Side-chain replacements in a minibinder against a bacterial DUF4253 domain-containing protein

A small alanine lies at the heart of the site on this bacterial DUF4253 domain-containing protein, with aromatic side chains, valines and charged residues around it. The starting design, a minibinder of 74 residues, meets this surface with its third and fourth helices. All structures and binding changes described here are computed predictions, not measurements.

Target sequence: MKVPTKNPYEVLGYFGMGGYNDCPLPAEQIAVAKYWYEKHGAVPAVITYDEIEFYVEKPVQTFEEAKKLAVEHYAFCYDIVDQCYGTFEKLADGLYKNIQWYFWWD

Starting design: NKKELYILIERLLRGPDKEELIEILSEMSNDELIEFAEEVAKVLKKLPKSERKKVYKNLKVILFEVFAKKDKKN

Structure prediction before any mutation:
């Protein structure tokens, strides 16, 4: 699932999703996605009106990194902790070595 | 320590003093920041949904500014 641009995170700016949930504004989405692209090679792969899924080239390889990433994920989409995984530890377990990240806003 | 964390959480709940919180949180270790986030999540779960959403919007901005500052130090 590859984006045809040199800066794949910019795709989030063309059809800004959200406006119905606690979804970040499109500019916030791009900034966060750029940060994750640079650190993890994370690329937006699926975008719907209330979902974003990333493909991750360089998944975190340690649980300590996964815990830090879980805080970042919570800041981006609190529903992933509050309504999906339940705890930061469970989210970190889900992120550990995972090549896909899934976000959903209620 | 947890007393200091709950003082910071109280500031977050009261209103948008983002720049001071960003500076304080940016000086925390990653372990301390993780602990802060865990305690914030527990507090937010107990709030009415509409109030929780308002606080979270401020928290989101604060945390990503903190991440940006910490990333530049590395």
């Amino acid at each position: 699932m590859k984006v045809p641009t040199k800066n794949p995170y910019e795709v989030l700016g063309y059809f800004g999703m959200g406006g119905y949930n606690d979804c970040p504004l499109p500019a916030e989405q791009i900034a966060v996605a750029k940060y994750w692209y640079e650190k993890h090679g994370a690329v937006p792969a699926v975008i719907t009106y209330d979902e974003i899924e990333f493909y991750v080239e360089k998944p975190v390889q340690t649980f300590e990194e996964a815990k830090k990433l879980a805080v970042e994920h919570y800041a981006f989409c609190y529903d992933i902790v509050d309504q999906c995984y339940g705890t930061f530890e469970k989210l970190a377990d889900g992120l550990y070595k995972n090549i896909q990240w899934y976000f959903w806003w209620d | 320590n947890k007393k200091e964390l709950y003082i910071l959480i109280e500031r977050l709940l009261r209103g948008p003093d983002k720049e001071e919180l960003i500076e304080i949180l940016s000086e925390m270790s990653n372990d301390e920041l993780i602990e802060f986030a865990e305690e914030v999540a527990k507090v937010l779960k107990k709030l009415p949904k509409s109030e929780r959403k308002k606080v979270y919007k401020n928290l989101k901005v604060i945390l990503f500014e903190v991440f940006a500052k910490k990333d530049k130090k590395n």

The central alanine is target A75. Each trial is compared with the template, meaning the best design so far, and replacements always refer to the binder.

The first trial combines K49R and F67Y in helix 4. Binder K49 has no lasting contact with the target, while F67 rests on target V71 and E72. In the prediction, the pair seems to hurt binding. R49 finds no partner and Y67 keeps the neighbours of the old ring, so the contacts do not explain the loss. The template is unchanged.

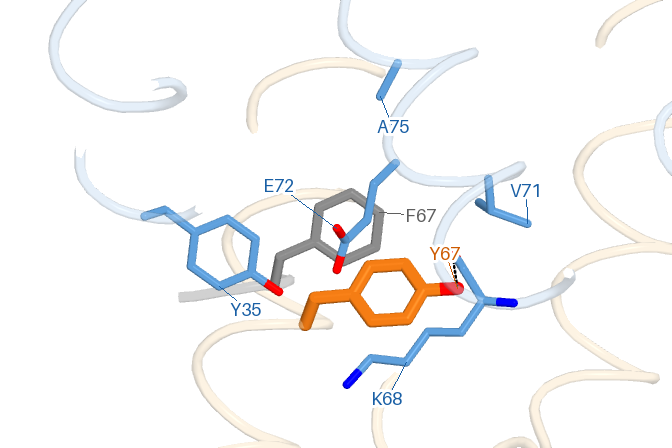
F67Y beside target Y35, K68, V71, E72 and A75, with the old side chain gray, the new one orange and target residues blue. Each close-up shows one of several predicted models, with close polar atoms joined by dashes; the text follows the consensus of the predictions, so the two can differ.

E38K follows, reversing the charge of a helix 3 glutamate that lies against target F88. Applied to the template, it is predicted to disfavor binding and is not kept. The complex cannot be placed reliably, which leaves the cause unknown.

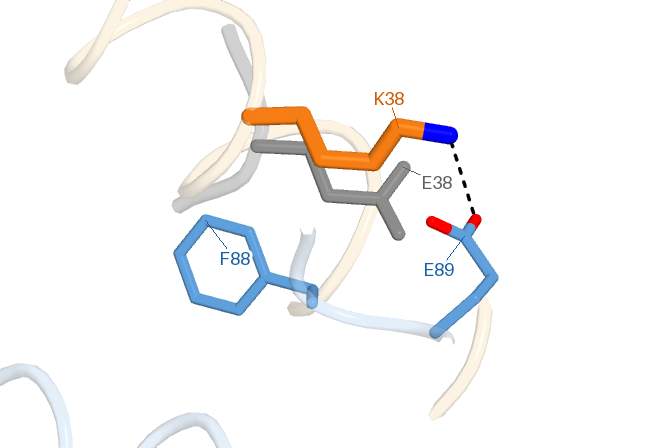
E38K near target F88 and E89.

The next trial pairs F64T with D71L in helix 4. Binder F64 covers target V32, A75 and F76, and D71 forms a salt bridge with target K39. By calculation, this is probably a much worse binder, and it is dropped. No dependable binding arrangement emerges. Losing either the ring over a hydrophobic patch or the charge pair could be responsible.

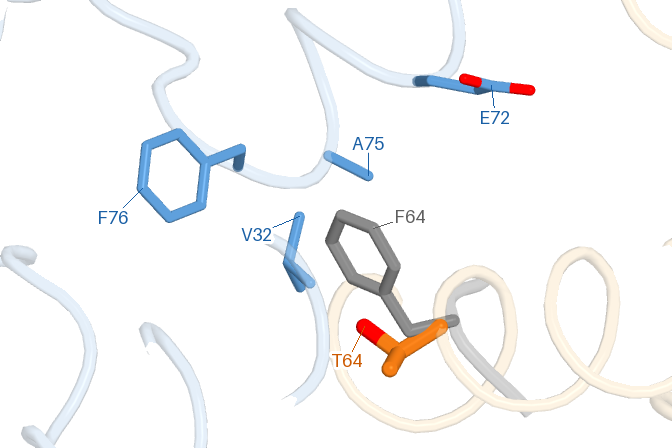
F64T with target V32, E72, A75 and F76.

Y56V and F67K are then tried together. Binder Y56, in helix 4, lies against target D22, A75 and Y78 and hydrogen-bonds to the target backbone from Y74 to C77, while F67 contacts target V71 and E72. The changes seem to hurt predicted binding badly and are discarded. The binder's position becomes uncertain. Valine cannot supply the tyrosine's side-chain hydrogen bonds, and lysine brings charge beside a valine, so both may contribute.

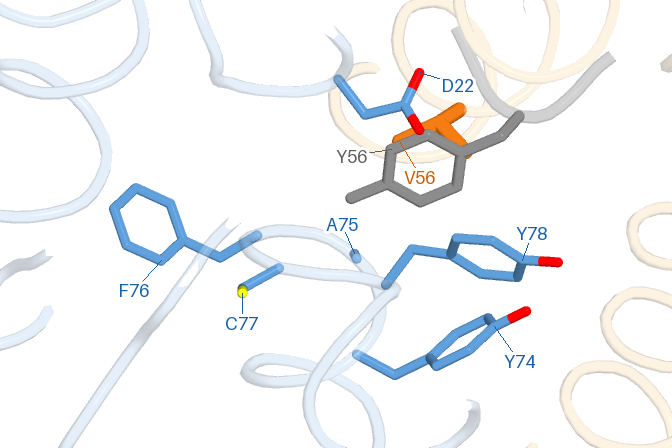
Y56V with target D22, Y74, A75, F76, C77 and Y78.

K57R alters a helix 4 lysine with no persistent target contact. On the template, it is predicted to be binding-neutral and is not adopted. The arginine only grazes target N21, suggesting that this position is peripheral.

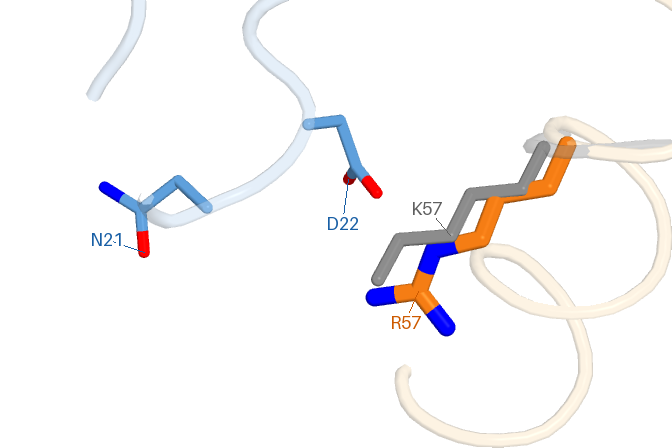
K57R near target N21 and D22.

N30S and L63G shorten a side chain on each binding helix. Binder N30, in helix 3, leans on target K68, and L63, in helix 4, on target A75. The result is probably a worse binder according to the model, and the template stays. The predicted placement is too uncertain to give contacts. Glycine removes nonpolar cover from the alanine and tends to loosen helices, but its effect cannot be separated from that of the serine.

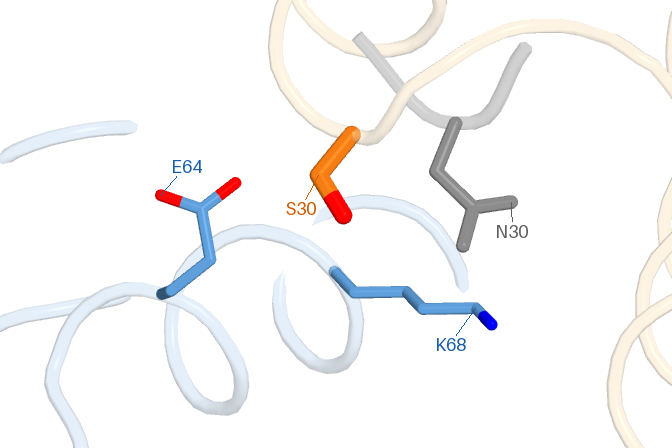
N30S near target E64 and K68.

K49P is next combined with Y56W. Binder K49 holds no target residue, whereas Y56 both nestles against the target and bonds to its backbone. The pair seems to hurt computed binding and is set aside. W56 touches target D22, Y74, A75 and Y78 but makes none of those hydrogen bonds, and binder A41 loses target F88. Aromatic bulk may be no substitute for the hydroxyl, although P49, still without a partner, could also disturb helix 4.

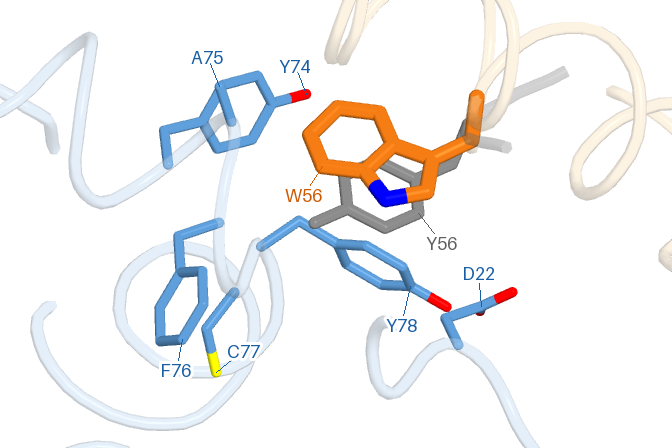
Y56W with target D22, Y74, A75, F76, C77 and Y78.

Another trial joins E38K to K60R. Binder E38 sits on target F88, and K60, in helix 4, forms a salt bridge with target E28. Applied to the template, the pair is predicted to favor binding strongly, and this design becomes the new template. K38 keeps F88 and adds a salt bridge to target E89. R60 retains the E28 bridge, lies against target P24 and hydrogen-bonds to the backbone of target D22, A75 and F76. Binder K53 also gains a hydrogen bond to target N21, while Y56 gives up its bond to target F76. Because E38K alone fared worse on the same template, the arginine appears decisive, at least alongside K38. Its broad guanidinium group can donate to several backbone carbonyls at once, a reach that the compact amine of lysine lacks.

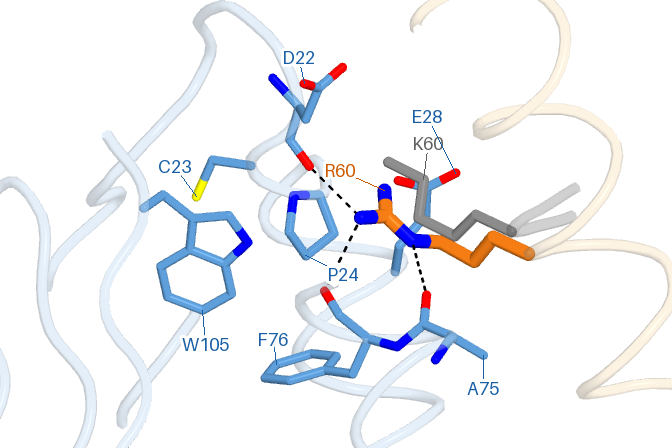
K60R with target D22, C23, P24, E28, A75, F76 and W105.

D31S replaces a helix 3 aspartate that lies close to the like charge of target E64. The model rates it as probably a neutral change, and D31 stays. The serine has no stable partner, and binder K53 loses its bond to target N21. Any relief from repulsion is apparently small or offset.

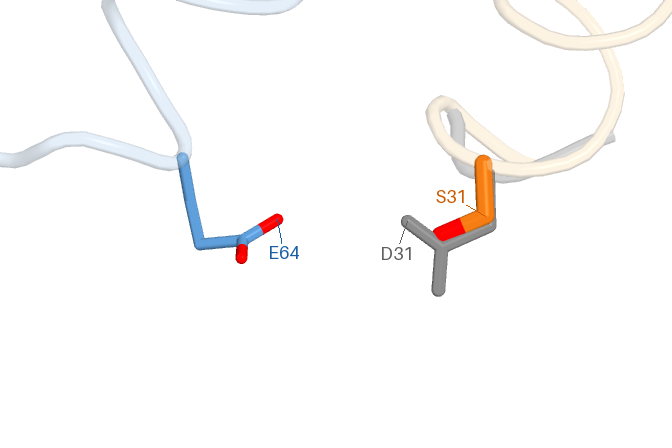
D31S near target E64.

L44Y and K53V come next. Binder L44, in helix 3, only brushes target Y74, while K53, in helix 4, lies along target N21 and D22 and hydrogen-bonds to N21. Together they seem to hurt predicted binding severely, and neither is retained. Y44 bonds to target D22 and rests on Y78, and binder D31 gains a salt bridge to target K67. However, V53 scarcely reaches N21, and binder A41 leaves target F88. The polar loop may prefer a long, positive neighbour, or the tyrosine may shift helix 3.

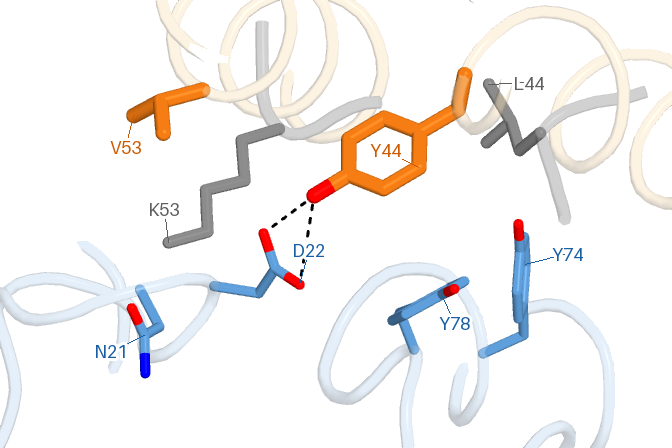
K53V and L44Y with target N21, D22, Y74 and Y78.

F64L and F67P replace neighbouring rings on helix 4. In this template, binder F64 contacts target V32, Y35, W36, E72, A75 and F76, and F67 contacts target Y35, V71 and E72. The combination is expected to disfavor binding strongly and is rejected. L64 keeps only V32, E72 and A75, and P67 hardly meets Y35 and E72. Helix 3 gains polar contacts with target E64 and K67 but loses packing on target V71 and F88. Reduced nonpolar cover and a proline within the helix are both plausible causes.

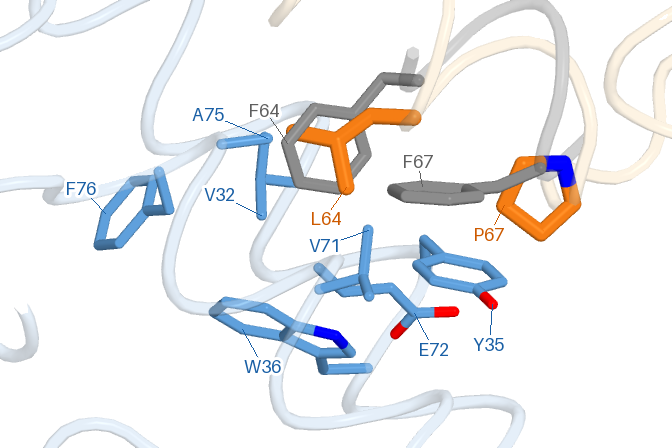
F64L and F67P with target V32, Y35, W36, V71, E72, A75 and F76.

K70M changes a helix 4 lysine that makes no regular contact with the target. The prediction is for a probably better binder, which becomes the template. M70 settles against target K68. Methionine can presumably lie along that lysine's hydrocarbon stem without bringing a second positive charge close. Helix 3 also readjusts: binder N30 bonds to the backbone of target E64, D31 pairs with target K67 and L33 reaches target K68, while some packing on target K68, V71 and F88 is lost.

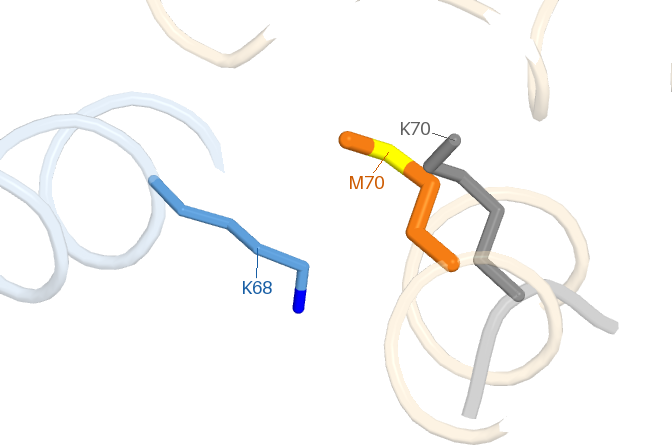
K70M beside target K68.

D31S is now tried with I34L, also in helix 3. Binder D31 is near target E64 and forms a salt bridge with target K67, which I34 also touches. The pair seems to help predicted binding, and both enter the template. S31 hydrogen-bonds to K67 without opposing the charge of E64, and L34 spans target K67 and F88. Binder A41 regains F88, although binder F64 loses target W36 and E72. Leucine, branched farther from the backbone than isoleucine, may seat the helix better. D31S alone was neutral, but on an earlier template, so the credit cannot be firmly divided.

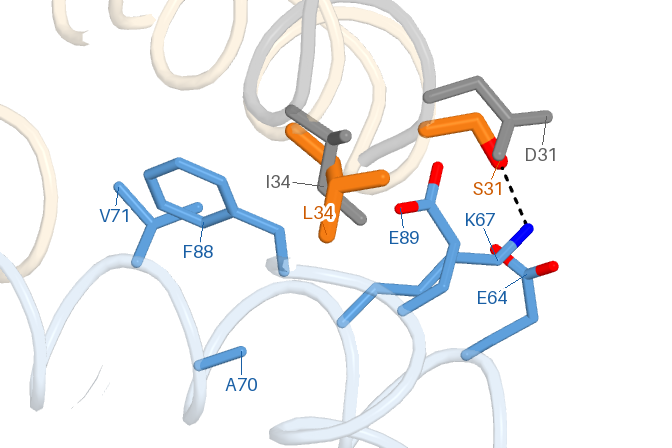
I34L and D31S with target E64, K67, A70, V71, F88 and E89.

A68G removes a helix 4 methyl group that only skims target Y35. Applied to the template, it is computed to be binding-neutral and is not carried forward. Glycine keeps the same marginal contact, so the methyl probably adds little to the interface.

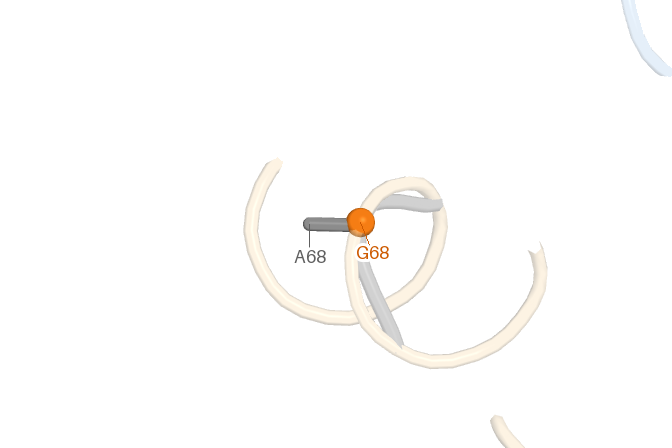
A68G, with no target residue close enough to be drawn.

K38S shortens the binder lysine that lies on target F88 and E89 and forms a salt bridge with the latter. This is probably a neutral change by prediction, and K38 remains. S38 still touches F88. The bridge disappears, but binder E35 no longer sits near the like charge of target E89, and binder K53 pairs with target D22. The bridge appears dispensable, perhaps because these shifts compensate.

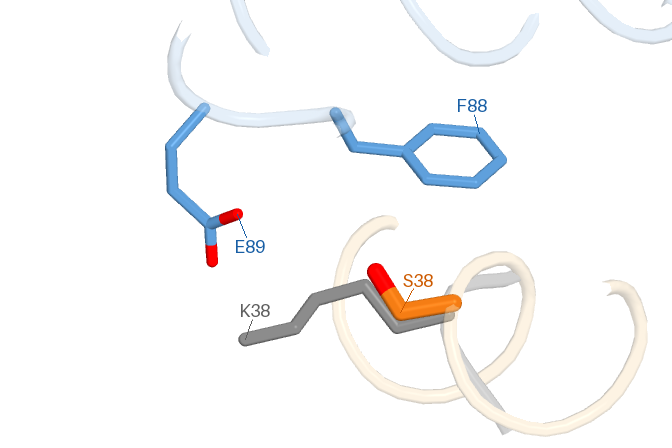
K38S near target F88 and E89.

R60L is then combined with F67I. Binder R60 holds target E28, P24 and the backbone of D22, A75 and F76, while F67 spreads over target Y35, K68, V71, E72 and A75. The changes seem to hurt modelled binding greatly, and the template stands. L60 touches P24, E28 and A75 but makes no hydrogen bond or salt bridge, and I67 misses V71 and A75. Leaving the acid and carbonyls without their arginine partner is likely costly, and the smaller side chain at position 67 may add to the loss.

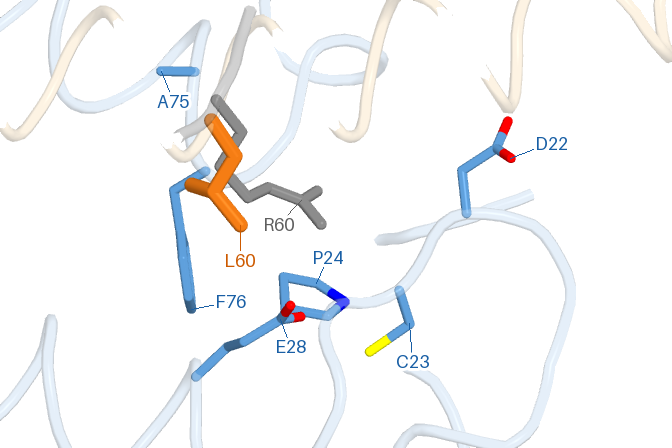
R60L with target D22, C23, P24, E28, A75 and F76.

F67I is also tested with M70Q. Binder F67 covers the patch around target V71 and A75, and M70 rests on target K68. On the template, the pair is predicted to disfavor binding and is not kept. I67 again falls short of V71 and A75, and Q70 trades packing on K68 for a hydrogen bond. An exposed hydrogen bond may not repay the lost nonpolar contact. The decline is milder than with R60L, consistent with an important role for the arginine.

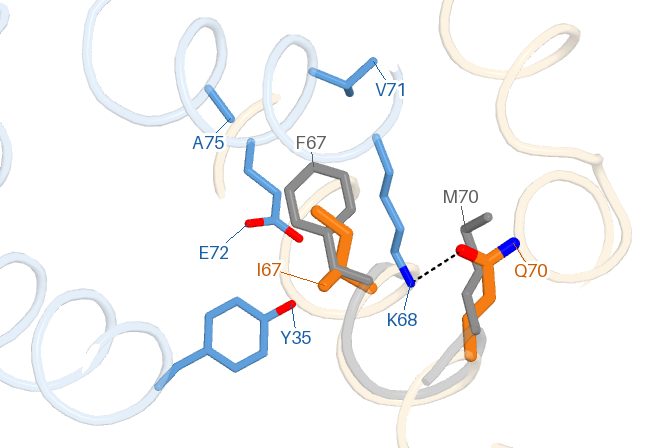
F67I and M70Q with target Y35, K68, V71, E72 and A75.

The best design overall carries D31S, I34L, E38K, K60R and K70M. It is predicted to bind far better than the starting design, and its interface is modelled with confidence.

Final design: NKKELYILIERLLRGPDKEELIEILSEMSNSELLEFAKEVAKVLKKLPKSERKKVYKNLRVILFEVFAKMDKKN

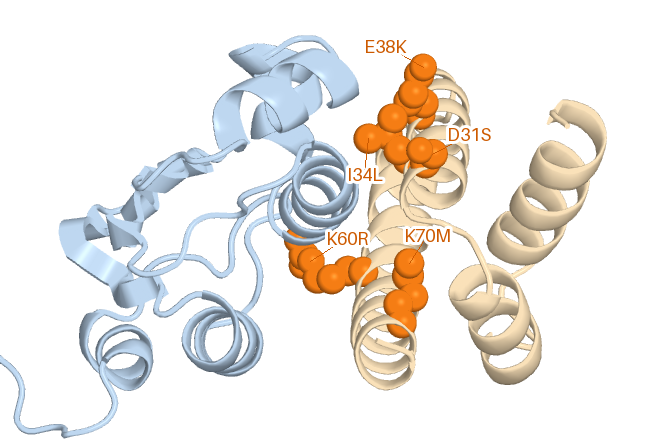
The whole final complex, with the target pale blue, the binder pale orange and side chains that differ from the start as orange spheres.

For this target, the predictions favor a helix 4 that combines backbone hydrogen bonds with nonpolar cover around target A75. Arginine at binder position 60 pairs with target E28 and reaches nearby carbonyls, and tyrosine at 56 bonds to the adjoining backbone. Leucine at 63 and phenylalanines at 64 and 67 cover target V32, Y35, V71 and A75, although their replacements were tested only in pairs. Methionine at 70 suits the stem of target K68.

On helix 3, the predictions favor serine at 31 together with leucine at 34, facing target K67 and F88. Position 38 accepts lysine or serine once R60 is present, and binder positions 57 and 68 tolerate the small changes tried. The combinations to avoid, on these predictions, are those that strip the hydrogen-bonding groups from binder positions 56 or 60, shrink the nonpolar side chains over the central patch, put proline into helix 4, or pair a bulky residue at 44 with loss of the lysine at 53.